The starting design was a nanobody modelled against a largely helical face of the XisI protein from Bacteroidota, with all three of its CDR loops in contact. All structures and outcomes were computed rather than measured, each effect coming from a comparison of predicted interfaces.

Target sequence: MAKALKYEKAIINFLNEYSQIKPYGFKNVNNQVIIDKKNQHYQLIRVGWHERKHVHYAVFHFDIIDGKIWIQQNRTDRPVVDELVELGIPEKDIVVACFTPVEMPEQAAA

Starting nanobody: QVQLQESGGGLVAAGGSLRLSCAASGNDDPIFYMGWYRQAPGKERELVASIGALGIANYADSVKGRFTISRDNAKNTVYLAMASLKPEDTAVYYCAASEGVIINSLGLSESDYDYWGQGTQVTVSS

The predicted pose of the binder on its target:
């Protein structure tokens, strides 16, 4: 429980900091940080329009499941695992779930 | 409890350079934002630069292009490289850090920081 709170704060701060990076070349596209603390889902999305194309996608999607950080999406070139480890989060508590299939633990009604 | 140890201050001639360091220890949670503030005699303490854990930095207008903030997350250490120093840069420089809190102001507000160093004097002679 206390560990999950620590990881949640790290994820939210990560997303808030990254949201400062404006989408290059996309003047009508914004970053939005979406936080669902109850179900432990955390996203940074890009939303808007580039010319006539509607833009709506997750740049990052993190979950906390059973005290571990799940990286469900990373559409950047950032070494997110290394960055979290440098902040003191044990690598054993980080799951990369966006590269190959990974079975998620069964969840109570979220 | 977080402890902050500044070093690198001193006396330098105008146009010279200094590099400040600040090492954080005793934290139980990640230190997400670190920053440098300064206070000249008779003036309010002001932001010089801030940097988050991802390395994204912000600077006061008065130091842009002359100062560079950086950090080493593995060492919990923040640095301030000061170049082209002016007598107006004379001040006590304070290191600041946040631990275990959600930062909504991106490190730009004094209220973002829970821990402060004792300060290091920088004196720029004409």
């Amino acid at each position: 429980m206390a560990k999950a709170l620590k990881y949640e704060k790290a994820i939210i701060n990560f997303l808030n900091e990254y949201s400062q990076i404006k989408p290059y070349g996309f003047k009508n596209v914004n970053n939005q940080v979406i936080i669902d603390k109850k179900n432990q889902h955390y996203q940074l999305i890009r939303v808007g329009w580039h010319e006539r194309k509607h833009v709506h996608y997750a740049v990052f999607h993190f979950d906390i499941i059973d005290g571990k950080i799940w990286i469900q999406q990373n559409r950047t070139d950032r070494p997110v695992v290394d960055e979290l480890v440098e902040l003191g989060i044990p690598e054993k508590d980080i799951v990369v779930a966006c590269f190959t299939p990974v079975e998620m633990p069964e969840q109570a009604a979220a | 409890q977080v402890q902050l140890q500044e070093s690198g201050g001193g006396l330098v001639a105008a146009g010279g350079s200094l590099r400040l360091s600040c090492a954080a220890s005793g934290n139980d949670d990640p230190i997400f934002y670190m920053g440098w503030y300064r206070q000249a005699p008779g003036k309010e303490r002001e932001l010089v630069a801030s940097i988050g854990a991802l390395g994204i930095a912000n600077y006061a207008d008065s130091v842009k292009g002359r100062f560079t903030i950086s950090r080493d997350n593995a060492k919990n250490t923040v640095y301030l490289a000061m170049a082209s120093l002016k007598p107006e840069d004379t001040a006590v420089y304070y290191c600041a850090a946040s631990e275990g809190v959600i930062i909504n102001s991106l490190g730009l507000s004094e209220s973002d920081y829970d821990y402060w160093g004792q300060g290091t004097q920088v004196t720029v002679s004409s």

Residues are numbered sequentially along each chain, not by an antibody scheme. In CDR1, P30 and F32 rested against target L87. CDR2 gathered backbone hydrogen bonds around target E17 and set L54 against target F14 and Y18, while CDR3 ran along the target helix from K9 to Q20. Each step made substitutions in the best design so far, called the template.

## Step 1: F32→S + L106→N

The pair F32→S + L106→N ranked far lower than the starting design. Binder F32 had covered target A10, N13 and L87, and binder L106 had lain against target N16 and Q20. The variant could not be placed reliably on the target. Lost nonpolar packing was a plausible cause, though neither substitution was tested alone.

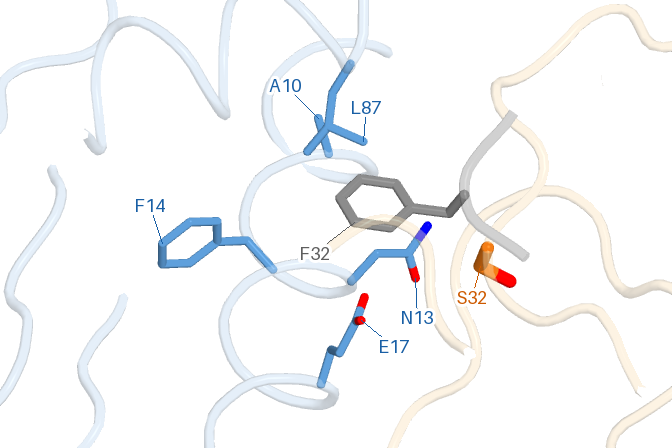
F32→S near target A10, N13, F14, E17 and L87, with the old side chain gray, the new one orange and target residues blue. In every panel, a dashed line is a polar contact in that particular model; some don't hold up in repeat predictions, and the text doesn't count them.

## Step 2: E99→T + S105→P

Together, E99→T + S105→P were predicted to stabilize the complex, and both entered the template. Neither original CDR3 residue had made steady contact. T99 now formed a backbone hydrogen bond to target K9, and P105 sat against target N16 and Q20, while the loop's bonds to target N13 rearranged. Proline restricts the backbone and may have steadied the loop, but the credit could not be divided.

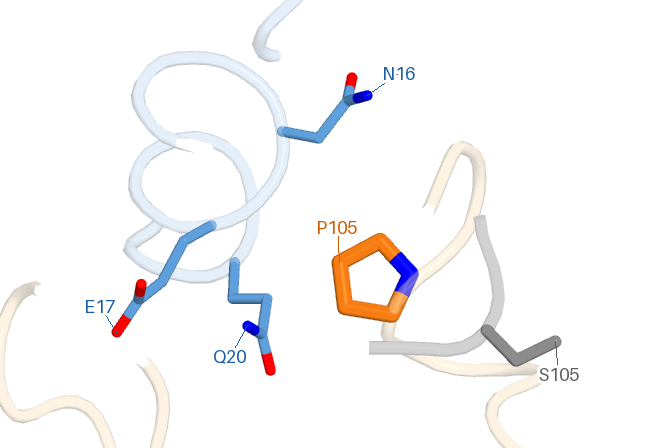
S105→P beside target N16, E17 and Q20.

## Step 3: T99→D + I102→Y

With T99→D + I102→Y, the design ranked far below the template. D99 kept the backbone bond to target K9. Binder I102, however, had made backbone hydrogen bonds to target N13 and N16, whereas tyrosine only grazed N16. Binder D29 also lost a salt bridge to target K9. The bulky ring, the added charge or both may have disturbed the fit.

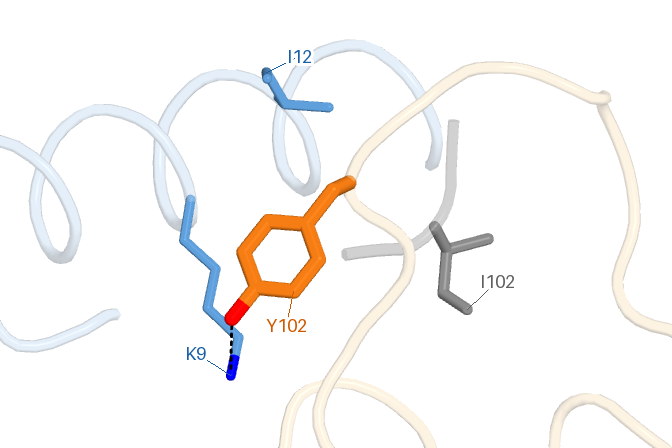
I102→Y near target K9 and I12, with the old binder laid onto the new pose.

## Step 4: A53→R + L54→R

Introducing A53→R + L54→R was predicted to destabilize the complex greatly. Both CDR2 residues had bonded to target E17 through their backbones, and L54 had nestled against target F14 and Y18. No dependable pose emerged for the variant. Two long cations probably suited this partly aromatic site poorly, especially with target R78 nearby.

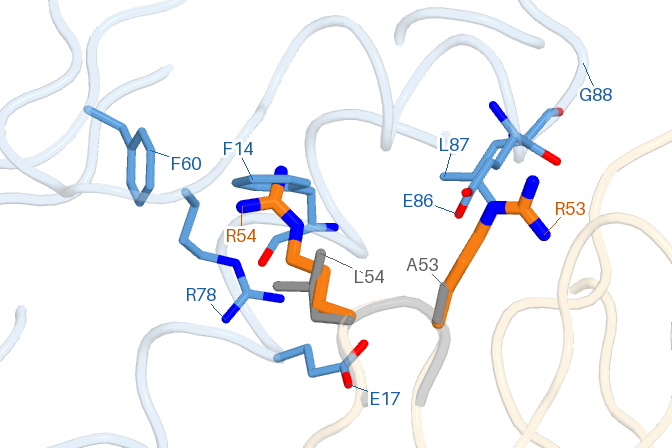
A53→R + L54→R laid onto the earlier design's pose, near target F14, E17, R78 and L87.

## Step 5: I102→L

The single substitution I102→L ranked lower. Leucine preserved the backbone hydrogen bond to target N13 but lost the one to N16, and binder Y33 lost contact with target E17. Because these side chains are isomers, the result pointed to shape: isoleucine branches next to the backbone and may have held it in a better bonding position.

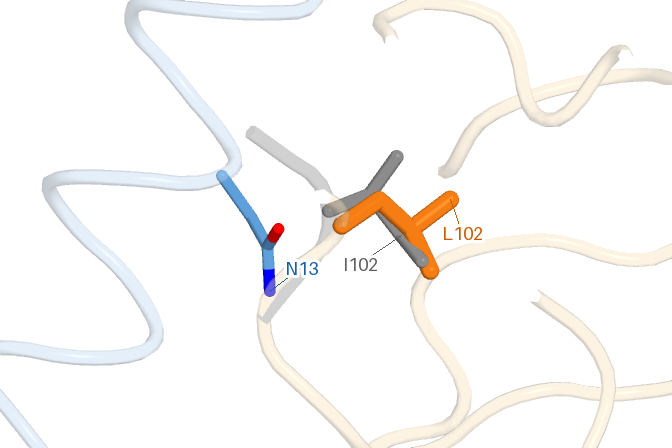
I102→L beside target N13.

## Step 6: G55→K + L106→A

The variant G55→K + L106→A ranked higher and became the template. K55 retained glycine's backbone bond to target E17, while A106 made lighter contact with target Q20 than leucine had. Binder F32 gained packing against target F14 and E17 and lost it at K9. Lysine may have complemented the acidic surface nearby, but no salt bridge appeared, and the substituted residues' own contacts did not explain the gain.

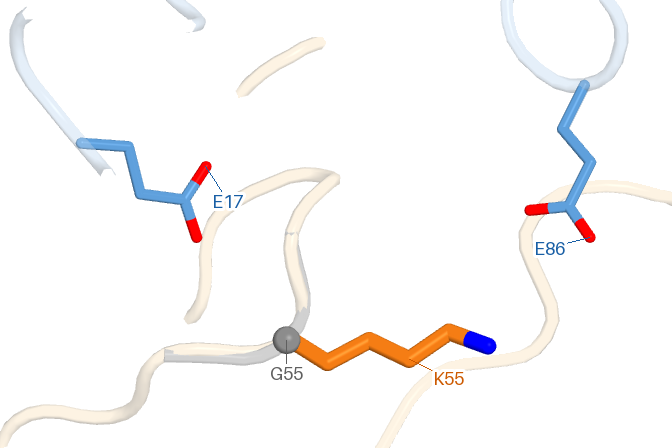
G55→K with target E17 and E86.

## Step 7: D28→T

D28→T left the ranking essentially unchanged and was not kept. Aspartate and threonine alike only brushed target K6, suggesting that charge mattered little at this edge of CDR1.

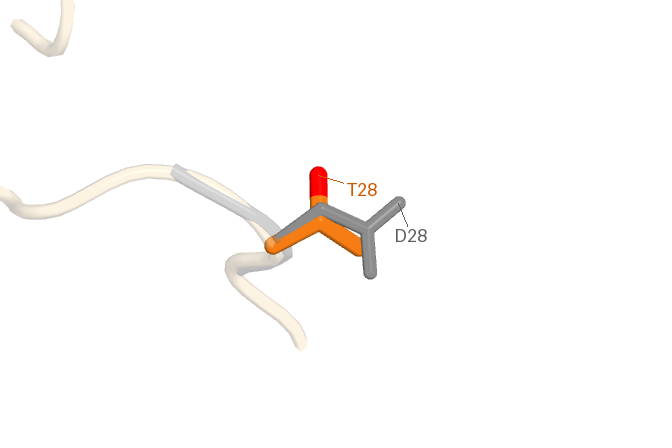
D28→T, with no target residue close enough to be drawn.

## Step 8: P30→I

P30→I was predicted to stabilize the complex and was carried forward. Proline had touched target K6 and L87; isoleucine kept both contacts and also reached I89. Elsewhere, binder L54 gained packing against target R78, and framework N73 traded a hydrogen bond to target E86 for contact with L87. The larger aliphatic side chain probably covered the target's hydrophobic L87 and I89 patch more fully.

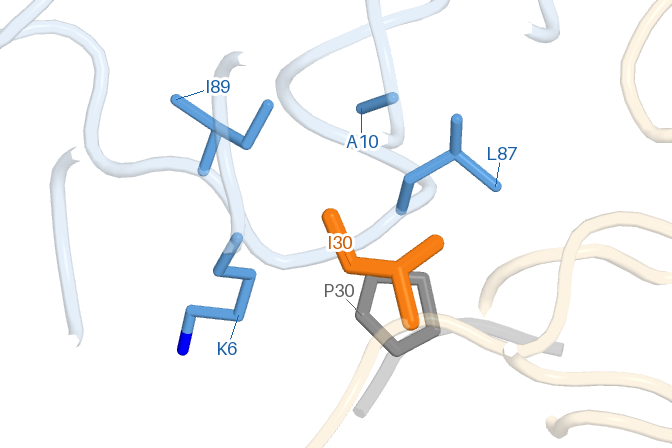
P30→I among target K6, A10, L87 and I89.

## Step 9: A53→G + A106→V

The combination A53→G + A106→V ranked level with the template, which was retained. Glycine kept the backbone bond to target E17 but gave up alanine's contact with target L87. Valine met target Q20 as alanine had. Either both effects were small or they offset each other.

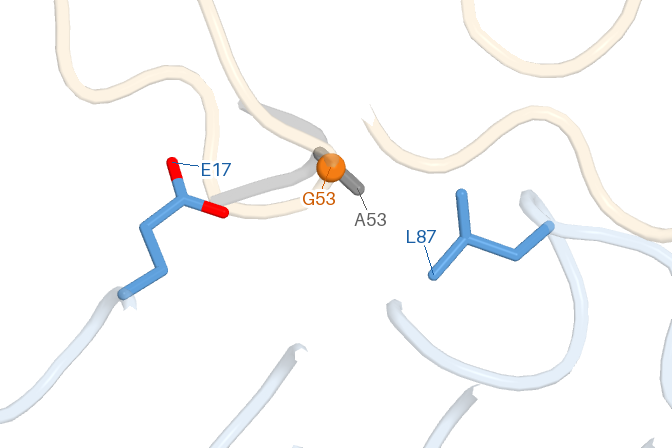
A53→G beside target E17 and L87.

## Step 10: G52→Q + N58→L

A large predicted destabilization followed G52→Q + N58→L. Q52 hydrogen-bonded to target Q20 but lacked glycine's backbone bond to target E17. L58, unable to hydrogen-bond through its side chain, lost asparagine's link to target Q20. Binder L54 also parted from target Y18 and R78. A side chain at position 52 may have displaced CDR2, at a cost that new hydrogen bonds from binder Y33 did not repay.

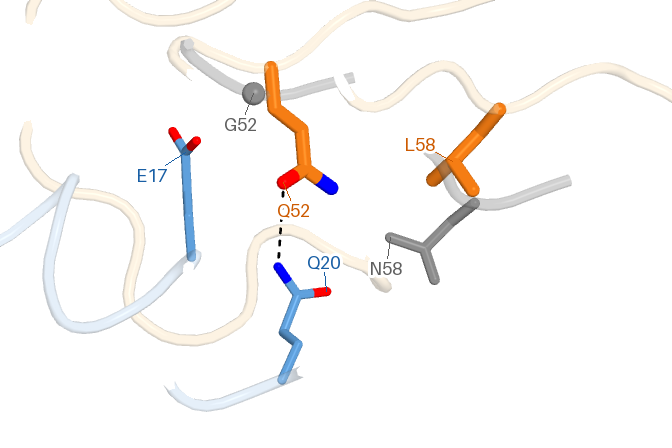
G52→Q + N58→L with target E17 and Q20.

## Step 11: G52→R + P105→G

The design carrying G52→R + P105→G ranked far lower. Arginine lay against target E17 without forming a salt bridge, and glycine's backbone bond there disappeared. G105 lost proline's contacts with target N16 and Q20, and binder I30 and Y33 lost packing too. Crowding in CDR2 and extra flexibility in CDR3 could each have contributed.

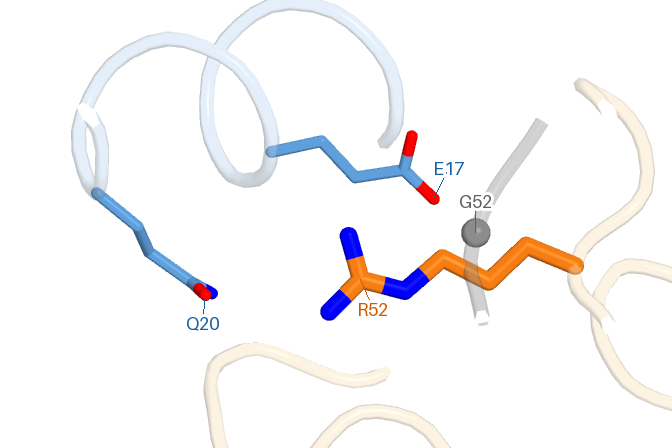
G52→R near target E17 and Q20.

## Step 12: L54→K + K55→R

L54→K + K55→R was predicted to destabilize the complex severely. Lysine gave up leucine's contacts with target F14 and Y18, touching target E83 and bringing its positive charge close to target R78. R55 formed a salt bridge with target E86, but binder positions 52, 54 and 55 all lost their backbone bonds to target E17. The new ion pair apparently could not replace that packing and bonding.

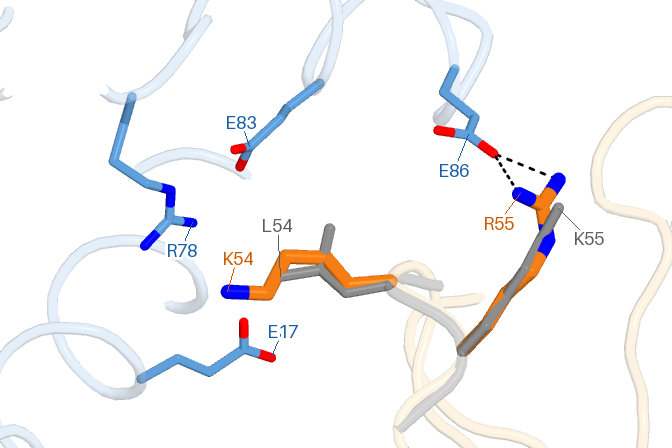
L54→K + K55→R near target E17, R78, E83 and E86, with the old binder laid onto the new pose.

## Step 13: I103→V

I103→V made no appreciable difference to the ranking, so the template stood. Both residues made only glancing contact with target N16, and the extra carbon of isoleucine seemed to contribute little.

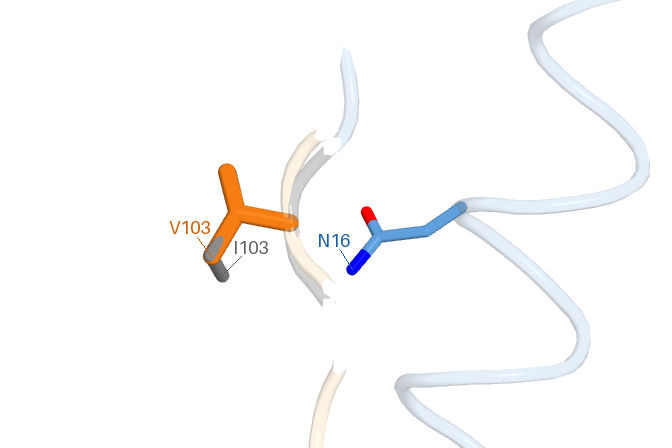
I103→V beside target N16.

## Step 14: I56→F + P105→A

After I56→F + P105→A, the design ranked about the same, and neither substitution was adopted. Phenylalanine kept isoleucine's contacts with target E17 and I21 and added Y18. Alanine touched target E17 in place of N16 and Q20, and binder G52 lost its backbone bond to target E17. Gains may have balanced losses; in this pairing, at least, proline was dispensable.

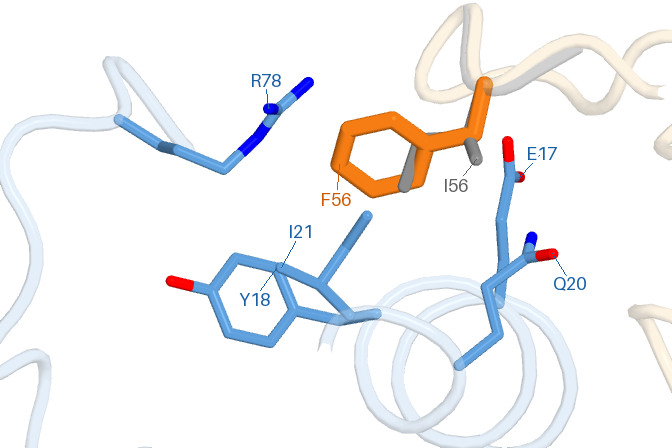
I56→F among target E17, Y18, Q20, I21 and R78.

## Step 15: D29→Q + F32→R

The substitutions D29→Q + F32→R ranked far below the template. Neutral glutamine lost aspartate's salt bridge to target K9. Arginine lay along target K9 and N13, abandoning the ring's contacts with target A10, F14, E17 and L87. As in step 1, the result suggested a need for nonpolar bulk at position 32, although a second substitution again clouded the inference.

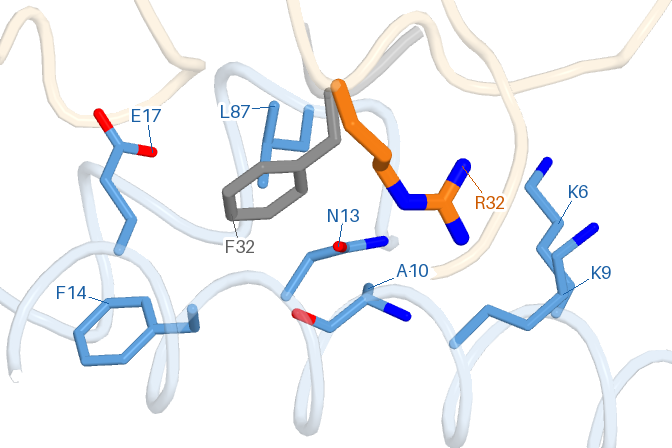
F32→R with target K9, A10, N13, F14, E17 and L87.

## Step 16: A53→Q

A53→Q was predicted to be roughly neutral and was not retained. Glutamine preserved alanine's contacts with target E17 and L87 and added a hydrogen bond to the backbone of target A10. Binder Y33 and N73 lost packing against target N13 and L87, respectively, perhaps cancelling the benefit.

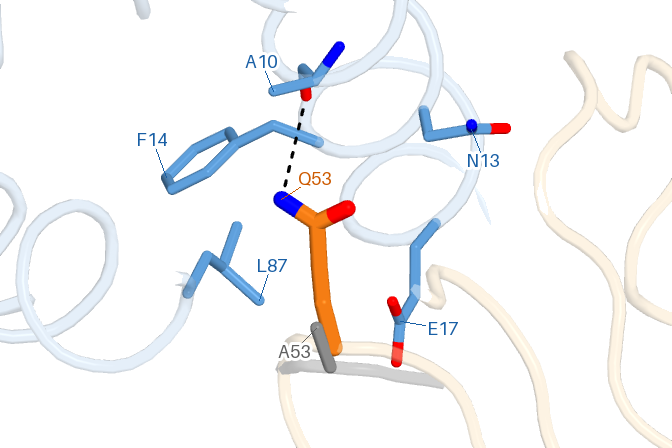
A53→Q near target A10, N13, F14, E17 and L87.

## The resulting design

The best design was the template from step 8, carrying P30→I + G55→K + E99→T + S105→P + L106→A. It ranked far higher than the start, and its interface was predicted with confidence.

Final nanobody: QVQLQESGGGLVAAGGSLRLSCAASGNDDIIFYMGWYRQAPGKERELVASIGALKIANYADSVKGRFTISRDNAKNTVYLAMASLKPEDTAVYYCAASTGVIINPAGLSESDYDYWGQGTQVTVSS

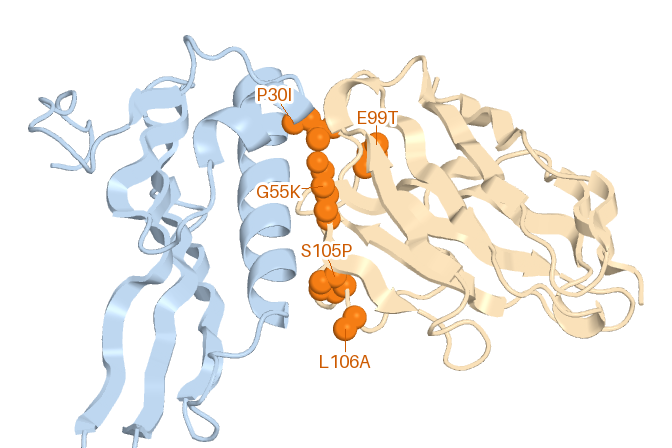
The whole final complex, with the target pale blue, the binder pale orange and side chains that differ from the start as orange spheres.

The predictions favored hydrophobic side chains on the target's nonpolar patches: binder I30 against target L87 and I89, binder F32 over target A10, F14 and L87, and binder L54 against target F14 and Y18. Backbone hydrogen bonds supplied much of the polar recognition, from binder residues 52 to 56 around target E17 and from CDR3 along target K9, N13 and N16. This arrangement appeared to suit glycine at binder position 52 and preferred isoleucine to leucine at 102. Binder D29 offered an acid to target K9, and binder N58 an amide to target Q20. In the binder, T99 with P105 and K55 with A106 were favored as pairs, while positions 28, 53, 56, 103 and 106 tolerated some variation.

The predictions disfavored designs with polar or charged replacements for binder F32 or L54, or with long side chains at position 52, although all that evidence came from paired substitutions. A new hydrogen bond or salt bridge was not enough when the existing packing and backbone bonds were given up.